# Side-chain replacements in a minibinder against a dinitrogenase iron-molybdenum cofactor biosynthesis protein

The binder covered an exposed β-strand and neighboring loop on the dinitrogenase iron-molybdenum cofactor biosynthesis protein from Desulfovibrionaceae. This surface ran from mostly charged residues into a short hydrophobic stretch, and the second strand of the 91-residue minibinder paired with it through backbone hydrogen bonds.

Target sequence: MQQRILIPILDNEIAPRFDLATDVLIISLVWVDGKIVDREDKVVVLDHPSPEAVCRLVIVHTVNTVICGGIEGEYYDFLVWKGAEVIDDVVGSTADAMSVLLAGELESGMILQRGDSW

Starting binder: SLREKVARFVRGFREAVREALERMIETGEEEMALPAKVDLGGSKAAREAALARQQRIVARFAAEYPDYSYLFEFTTRGDEATYLLLIRKKN

This is the structural model for those sequences.
Amino acid sequence: MQQRILIPILDNEIAPRFDLATDVLIISLVWVDGKIVDREDKVVVLDHPSPEAVCRLVIVHTVNTVICGGIEGEYYDFLVWKGAEVIDDVVGSTADAMSVLLAGELESGMILQRGDSW
Amino acid sequence: SLREKVARFVRGFREAVREALERMIETGEEEMALPAKVDLGGSKAAREAALARQQRIVARFAAEYPDYSYLFEFTTRGDEATYLLLIRKKN
Repeated sequence: MQQRILIPILDNEIAPRFDLATDVLIISLVWVDGKIVDREDKVVVLDHPSPEAVCRLVIVHTVNTVICGGIEGEYYDFLVWKGAEVIDDVVGSTADAMSVLLAGELESGMILQRGDSW
Repeated sequence: SLREKVARFVRGFREAVREALERMIETGEEEMALPAKVDLGGSKAAREAALARQQRIVARFAAEYPDYSYLFEFTTRGDEATYLLLIRKKN
């Protein structure tokens, strides 16, 4: 089973605004018998902010889950309509968000542990 | 030396982008993928500087060839990393 998570990012953090991100992290996981057996991380660097391009990446990569910061309702509704789960208004590092997601505990509006760097 | 490898790769990158665009124009190909920054090992600062240099090179080509879009893509899997520049013809 494959699981794909998309996160608009700023450095190692979840981007505060979905519509202003230029770096997009896509994590692909392969599950066998309830265990992750493979992981691929891909960062796509856009030449300018484009929430439309991010939405296209969700479709093209068959993304299951979007983790993001603030997102405007039109993009939220579009992604949900296309079958993605959107976990929005999350603050923290991408590593922390993935840990909490894989534990089954990540929810919209969460402020995760402090980032790992000053 | 790592510095020499980075310098040679960056010079080769500029030439590869030029050749790819010339080929796309000649043949009408709508998309090409090129090696960009390879996994060179080294400090975070060195990798960031190498990427910034490649982005400046691409920005000059984007000004000269505005009918194409340019996207960097960095993939890691286990111990392997790949770095690509995707060049696509605009509609």

All structures and outcomes described here were computed, and none was checked by experiment. Each step was made on, and compared with, the best design so far, called the template. Replacements always refer to the binder.

## Step 1: Tyr70→Lys

Tyr70→Lys was strongly disfavored by the calculation and was discarded. On strand 2, the tyrosine had only grazed target Asp47, yet the variant could not be placed reliably on the target. So faint a contact did not explain the loss.

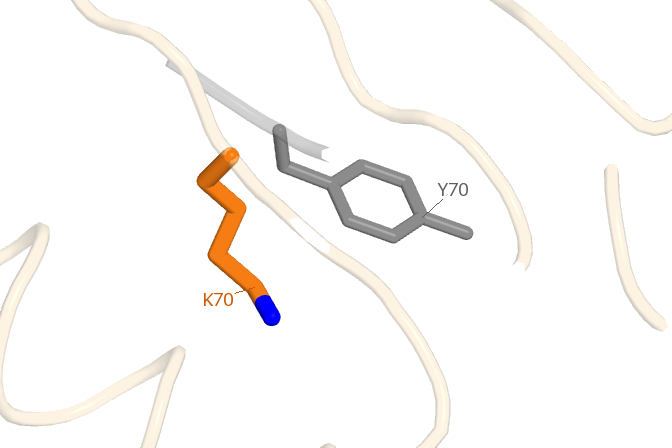
Tyr70→Lys, with the old side chain in gray and the new in orange; target residues, blue in these close-ups, are too distant to appear. In every panel, a dashed line is a polar contact in that particular model; the discussion ignores those that don't recur across predictions.

## Step 2: Phe72→Leu

Phe72→Leu outperformed the template in silico and was kept. This strand 2 position retained its backbone hydrogen bond with target Val45 but stopped packing against it. Binder Gln55 now met Val45 and the Tyr70 backbone bonded to target Asp47, while binder Leu71 left target Leu46. The smaller side chain may have let its neighbors settle differently.

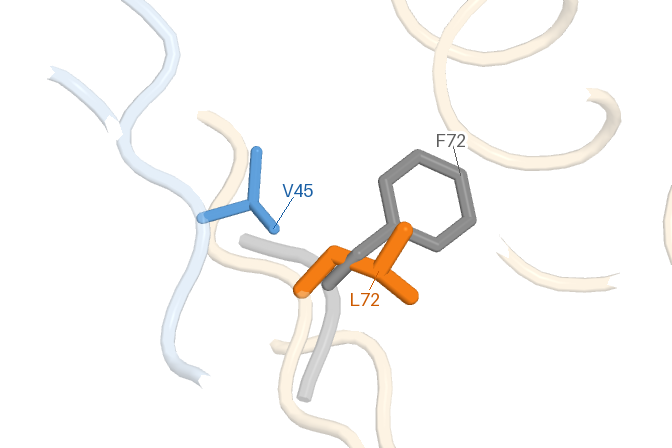
Phe72→Leu beside target Val45.

## Step 3: Glu26→Ala

Glu26→Ala had essentially no predicted effect and was not retained. Neither residue at this helix 1 position made a lasting contact with the target.

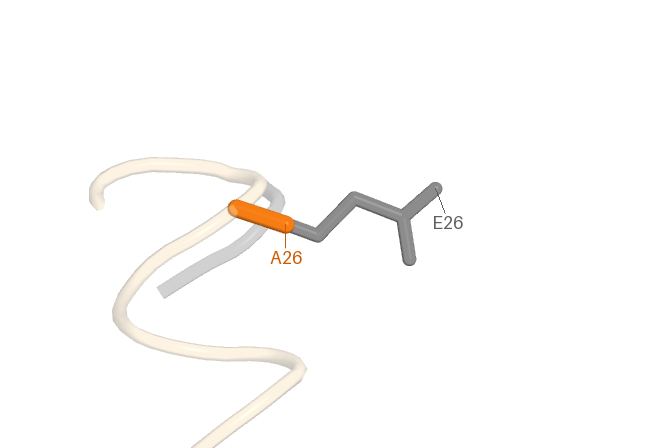
Glu26→Ala, with no target residue close enough to draw.

## Step 4: Tyr70→Phe

With Tyr70→Phe, the design was about as likely to bind, by the model, and tyrosine stayed. Both residues bonded to target Asp47 through the backbone, and the tyrosine hydroxyl appeared dispensable.

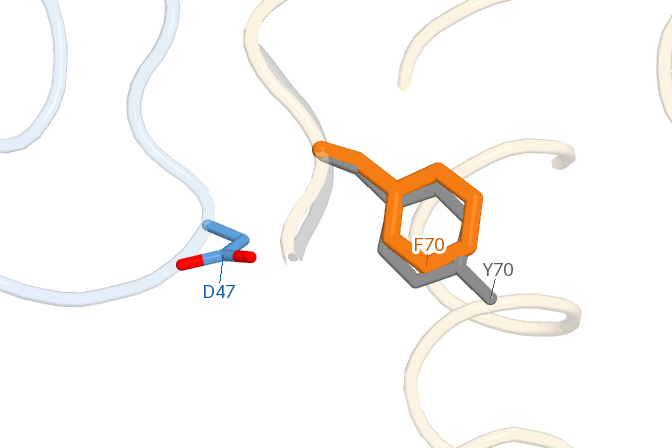
Tyr70→Phe beside target Asp47.

## Step 5: Arg77→Glu

Arg77→Glu was predicted to weaken binding severely and was rejected. The arginine, on strand 2, had formed salt bridges with target Asp38 and Glu40, whereas the variant had no dependable bound arrangement. A carboxylate facing this acidic patch probably turned attraction into repulsion.

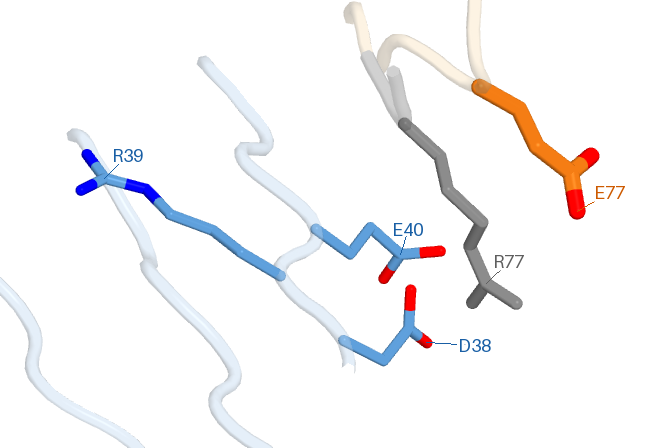
Arg77→Glu laid onto the template's pose, with target Asp38, Arg39 and Glu40.

## Step 6: Lys44→Arg

The calculation was indifferent to Lys44→Arg, leaving the template unchanged. The replacement preserved a positive charge on helix 2, and neither side chain engaged the target consistently.

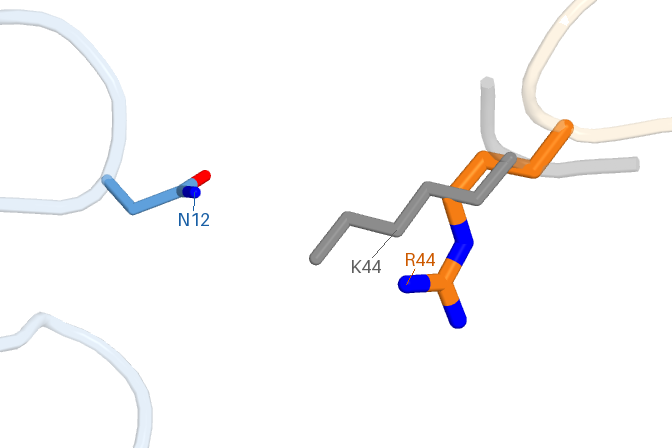
Lys44→Arg near target Asn12.

## Step 7: Val10→Ala

The predicted effect of Val10→Ala was positive, and it joined the template. Neither residue, on helix 1, held any steady contact with the target, so the interface offered no explanation. Alanine favors helices more than β-branched valine does and may have helped the binder's own fold.

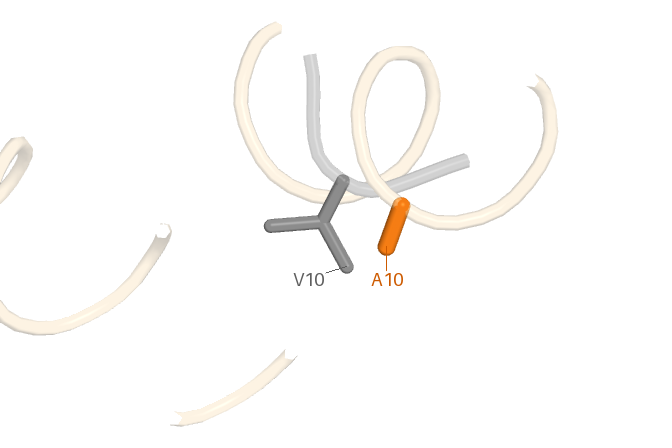
Val10→Ala, with no target residue within drawing range.

## Step 8: Tyr70→Thr and Leu71→Glu

Together, Tyr70→Thr and Leu71→Glu underperformed by a wide margin in silico and were dropped. Thr70 kept the backbone bond to target Asp47. Glu71 lay against target Val44, as the leucine had, and added packing with Leu46 and a salt bridge with Arg56. Binder Gln55 and Val58 also gained contacts, with target Asp23 and Asp47 respectively.

However, binder Arg88 came near the like-charged target Arg56. That repulsion, a carboxylate on a hydrophobic patch, or the missing ring at position 70 could each have outweighed the gains.

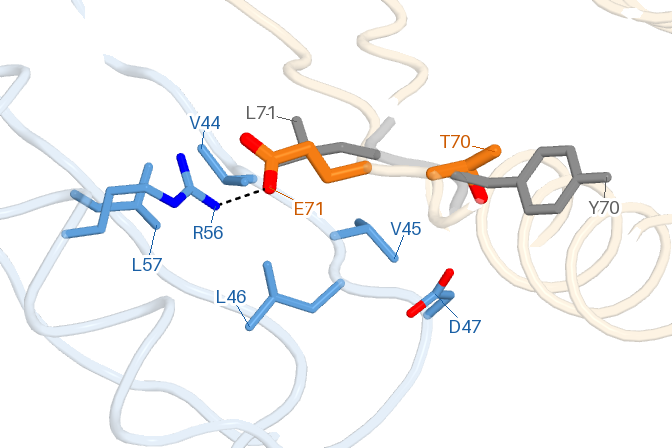
Tyr70→Thr and Leu71→Glu with target Val44, Val45, Leu46, Asp47, Arg56 and Leu57.

## Step 9: Gln55→Val and Gly78→Arg

Gln55→Val with Gly78→Arg was favored by the calculation, and both were carried forward. On helix 2, valine took over the glutamine's packing against target Val45. In the loop after strand 2, where glycine had just brushed target Arg39, arginine formed a salt bridge with Asp38. Binder Leu51 also gained packing with target Val43, and binder Thr75 a hydrogen bond to target Lys42. Both replacements suited their surroundings chemically, but this step could not separate their contributions.

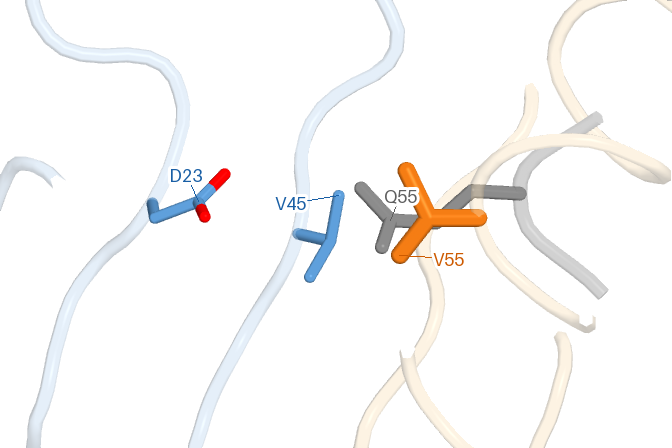
Gln55→Val beside target Asp23 and Val45.

## Step 10: Leu71→Phe and Arg78→Lys

Leu71→Phe and Arg78→Lys made the design less likely to bind, by the model, and neither was kept. Phenylalanine covered target Val44 and Leu46, as leucine did in this template, but lysine lost the salt bridge and only skimmed target Asp38 and Arg39. The backbone pairing of binder Tyr70 with target Asp47 also disappeared. The bulkier ring may have disturbed that end of the strand, although it was not tried alone.

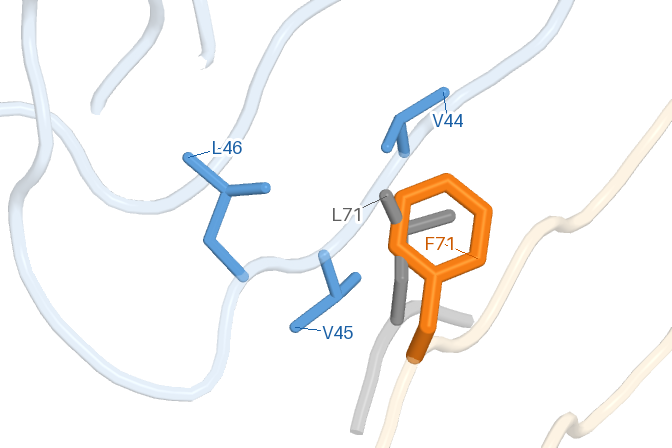
Leu71→Phe against target Val44, Val45 and Leu46.

## Step 11: Phe74→Ile

For Phe74→Ile, the predicted effect was strongly negative, so phenylalanine remained. The backbone bond from this mid-strand position to target Val43 survived, but binder Leu51, Glu73 and Arg77 lost their packing with target Val43, Lys42 and Glu40, respectively. Such scattered losses suggested that the ring supported the interface in a way the smaller, branched isoleucine could not.

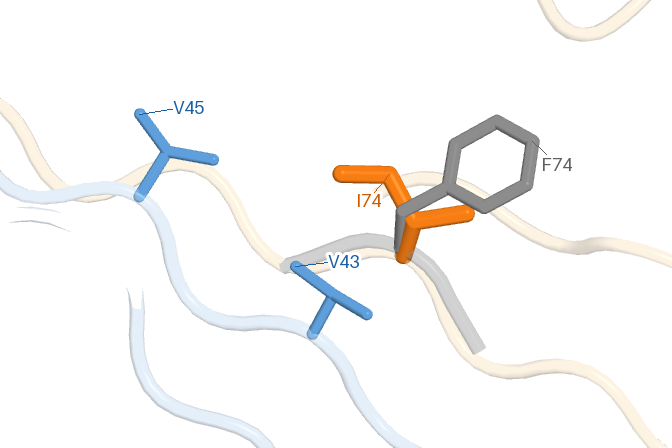
Phe74→Ile beside target Val43 and Val45.

## Step 12: Glu73→Pro

The calculation heavily disfavored Glu73→Pro, which was set aside. The glutamate, on strand 2, had rested against target Lys42 and Val44 and formed a salt bridge with Lys42; with proline, no credible complex emerged. Besides removing the charge, proline lacks a backbone amide hydrogen and probably distorted the pairing strand.

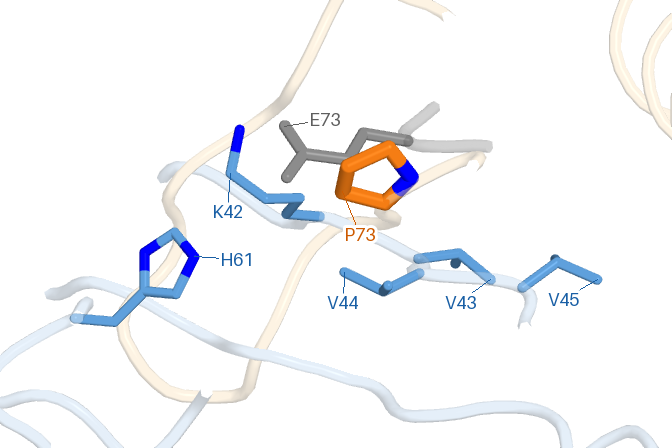
Glu73→Pro laid onto the template's pose, with target Lys42, Val43, Val44, Val45 and His61.

## Step 13: Val55→Lys

Val55→Lys was predicted to strengthen binding and entered the template. Lysine preserved the packing against target Val45 and added a salt bridge with target Asp23, plausibly because its long aliphatic stem and charged tip could serve both. Binder Leu72 now packed against Val45 as well. Binder Glu73 lost touch with target Val44, and Tyr70 lost its backbone-to-backbone pairing with target Asp47, though its backbone still bonded to that residue.

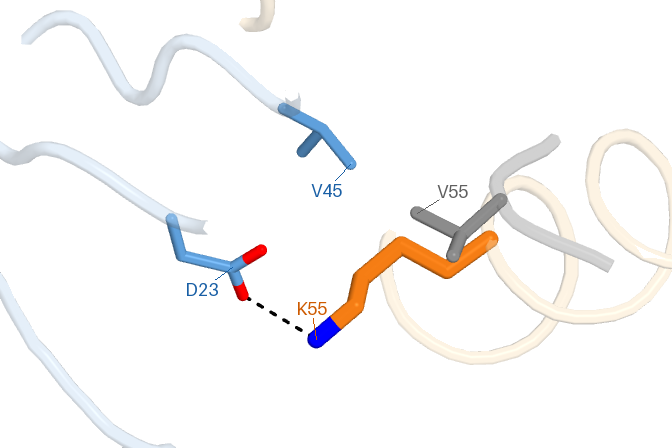
Val55→Lys beside target Asp23 and Val45.

## Step 14: Glu73→Ala

Glu73→Ala left the design far less likely to bind, by the model, and was discarded. Alanine gave up the salt bridge with target Lys42 and made only glancing contact with Lys42, Val43 and Val44. Binder Thr75 also lost its hydrogen bond to Lys42. Since alanine leaves the backbone amide intact, the glutamate side chain itself appeared to matter.

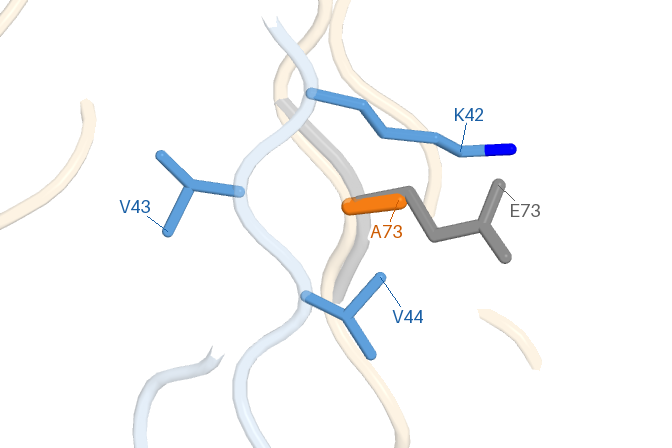
Glu73→Ala facing target Lys42, Val43 and Val44.

## Step 15: Tyr70→His

In silico, Tyr70→His greatly underperformed the template and was not adopted. The backbone bond to target Asp47 persisted and binder Glu73 regained target Val44, but binder Leu72 lost its packing with target Val45, and Thr75 its bond to target Lys42. Taken with the lysine, phenylalanine and threonine variants, this suggested a need for a large, mostly nonpolar ring, perhaps to support the binder's own structure.

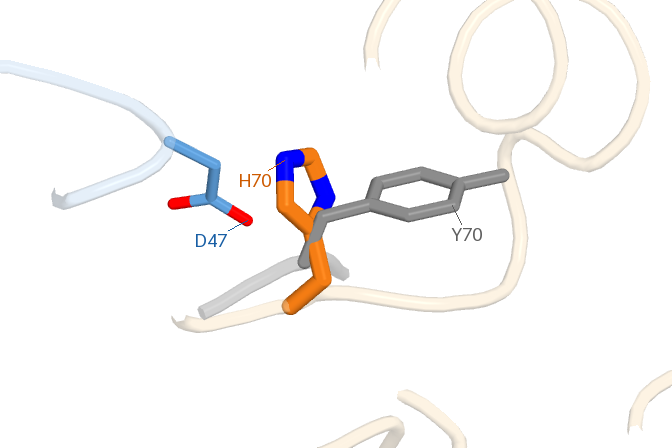
Tyr70→His beside target Asp47.

## Step 16: Arg78→Gly

Reverting the loop with Arg78→Gly was neutral in the calculation, and arginine stayed. The salt bridge with target Asp38 gave way to a faint contact with Arg39 at no evident cost. This hinted that the gain in step 9 owed more to position 55, and the loss in step 10 more to Phe71, although the template had since changed.

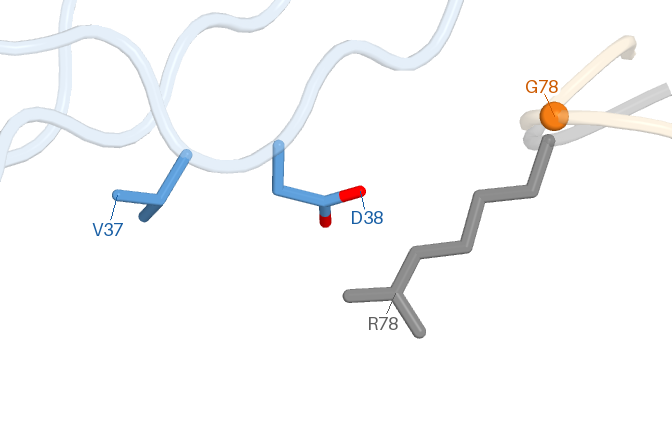
Arg78→Gly near target Val37 and Asp38.

## The final design

The best design was the template from step 13, carrying Val10→Ala, Gln55→Lys, Phe72→Leu and Gly78→Arg. It had a confidently modelled interface and far outperformed the starting binder in silico.

Final binder: SLREKVARFARGFREAVREALERMIETGEEEMALPAKVDLGGSKAAREAALARQKRIVARFAAEYPDYSYLLEFTTRRDEATYLLLIRKKN

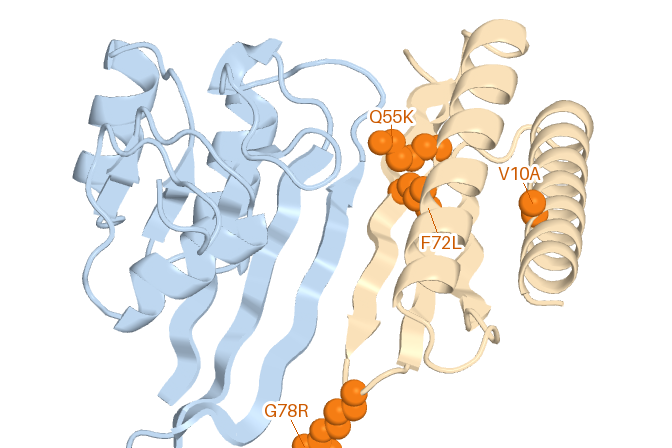
The final complex, with the target in pale blue, the binder in pale orange and side chains that differ from the start as orange spheres.

## What the predictions favor on this target

The predictions favored an unbroken edge strand, with binder positions 72, 74 and 76 pairing through their backbones with target Val45, Val43 and Asp41. Leucine was preferred to phenylalanine at 72, phenylalanine to isoleucine at 74, and tyrosine or phenylalanine at 70. Binder Leu51 and Leu71 covered the hydrophobic stretch at target Val43, Val44 and Leu46.

Around this core, the calculation favored complementary charges: binder Glu73 for target Lys42, Arg77 for Asp38 and Glu40, and Lys55 for Asp23, with its stem against Val45. The salt bridge from position 78 appeared optional, while alanine at 10 helped without contacting the target.

By the model, the choices to avoid were proline or alanine at 73, an acid at 77, and lysine or histidine at 70. Glutamate and phenylalanine at 71 were also suspect, though each was tried only alongside another replacement.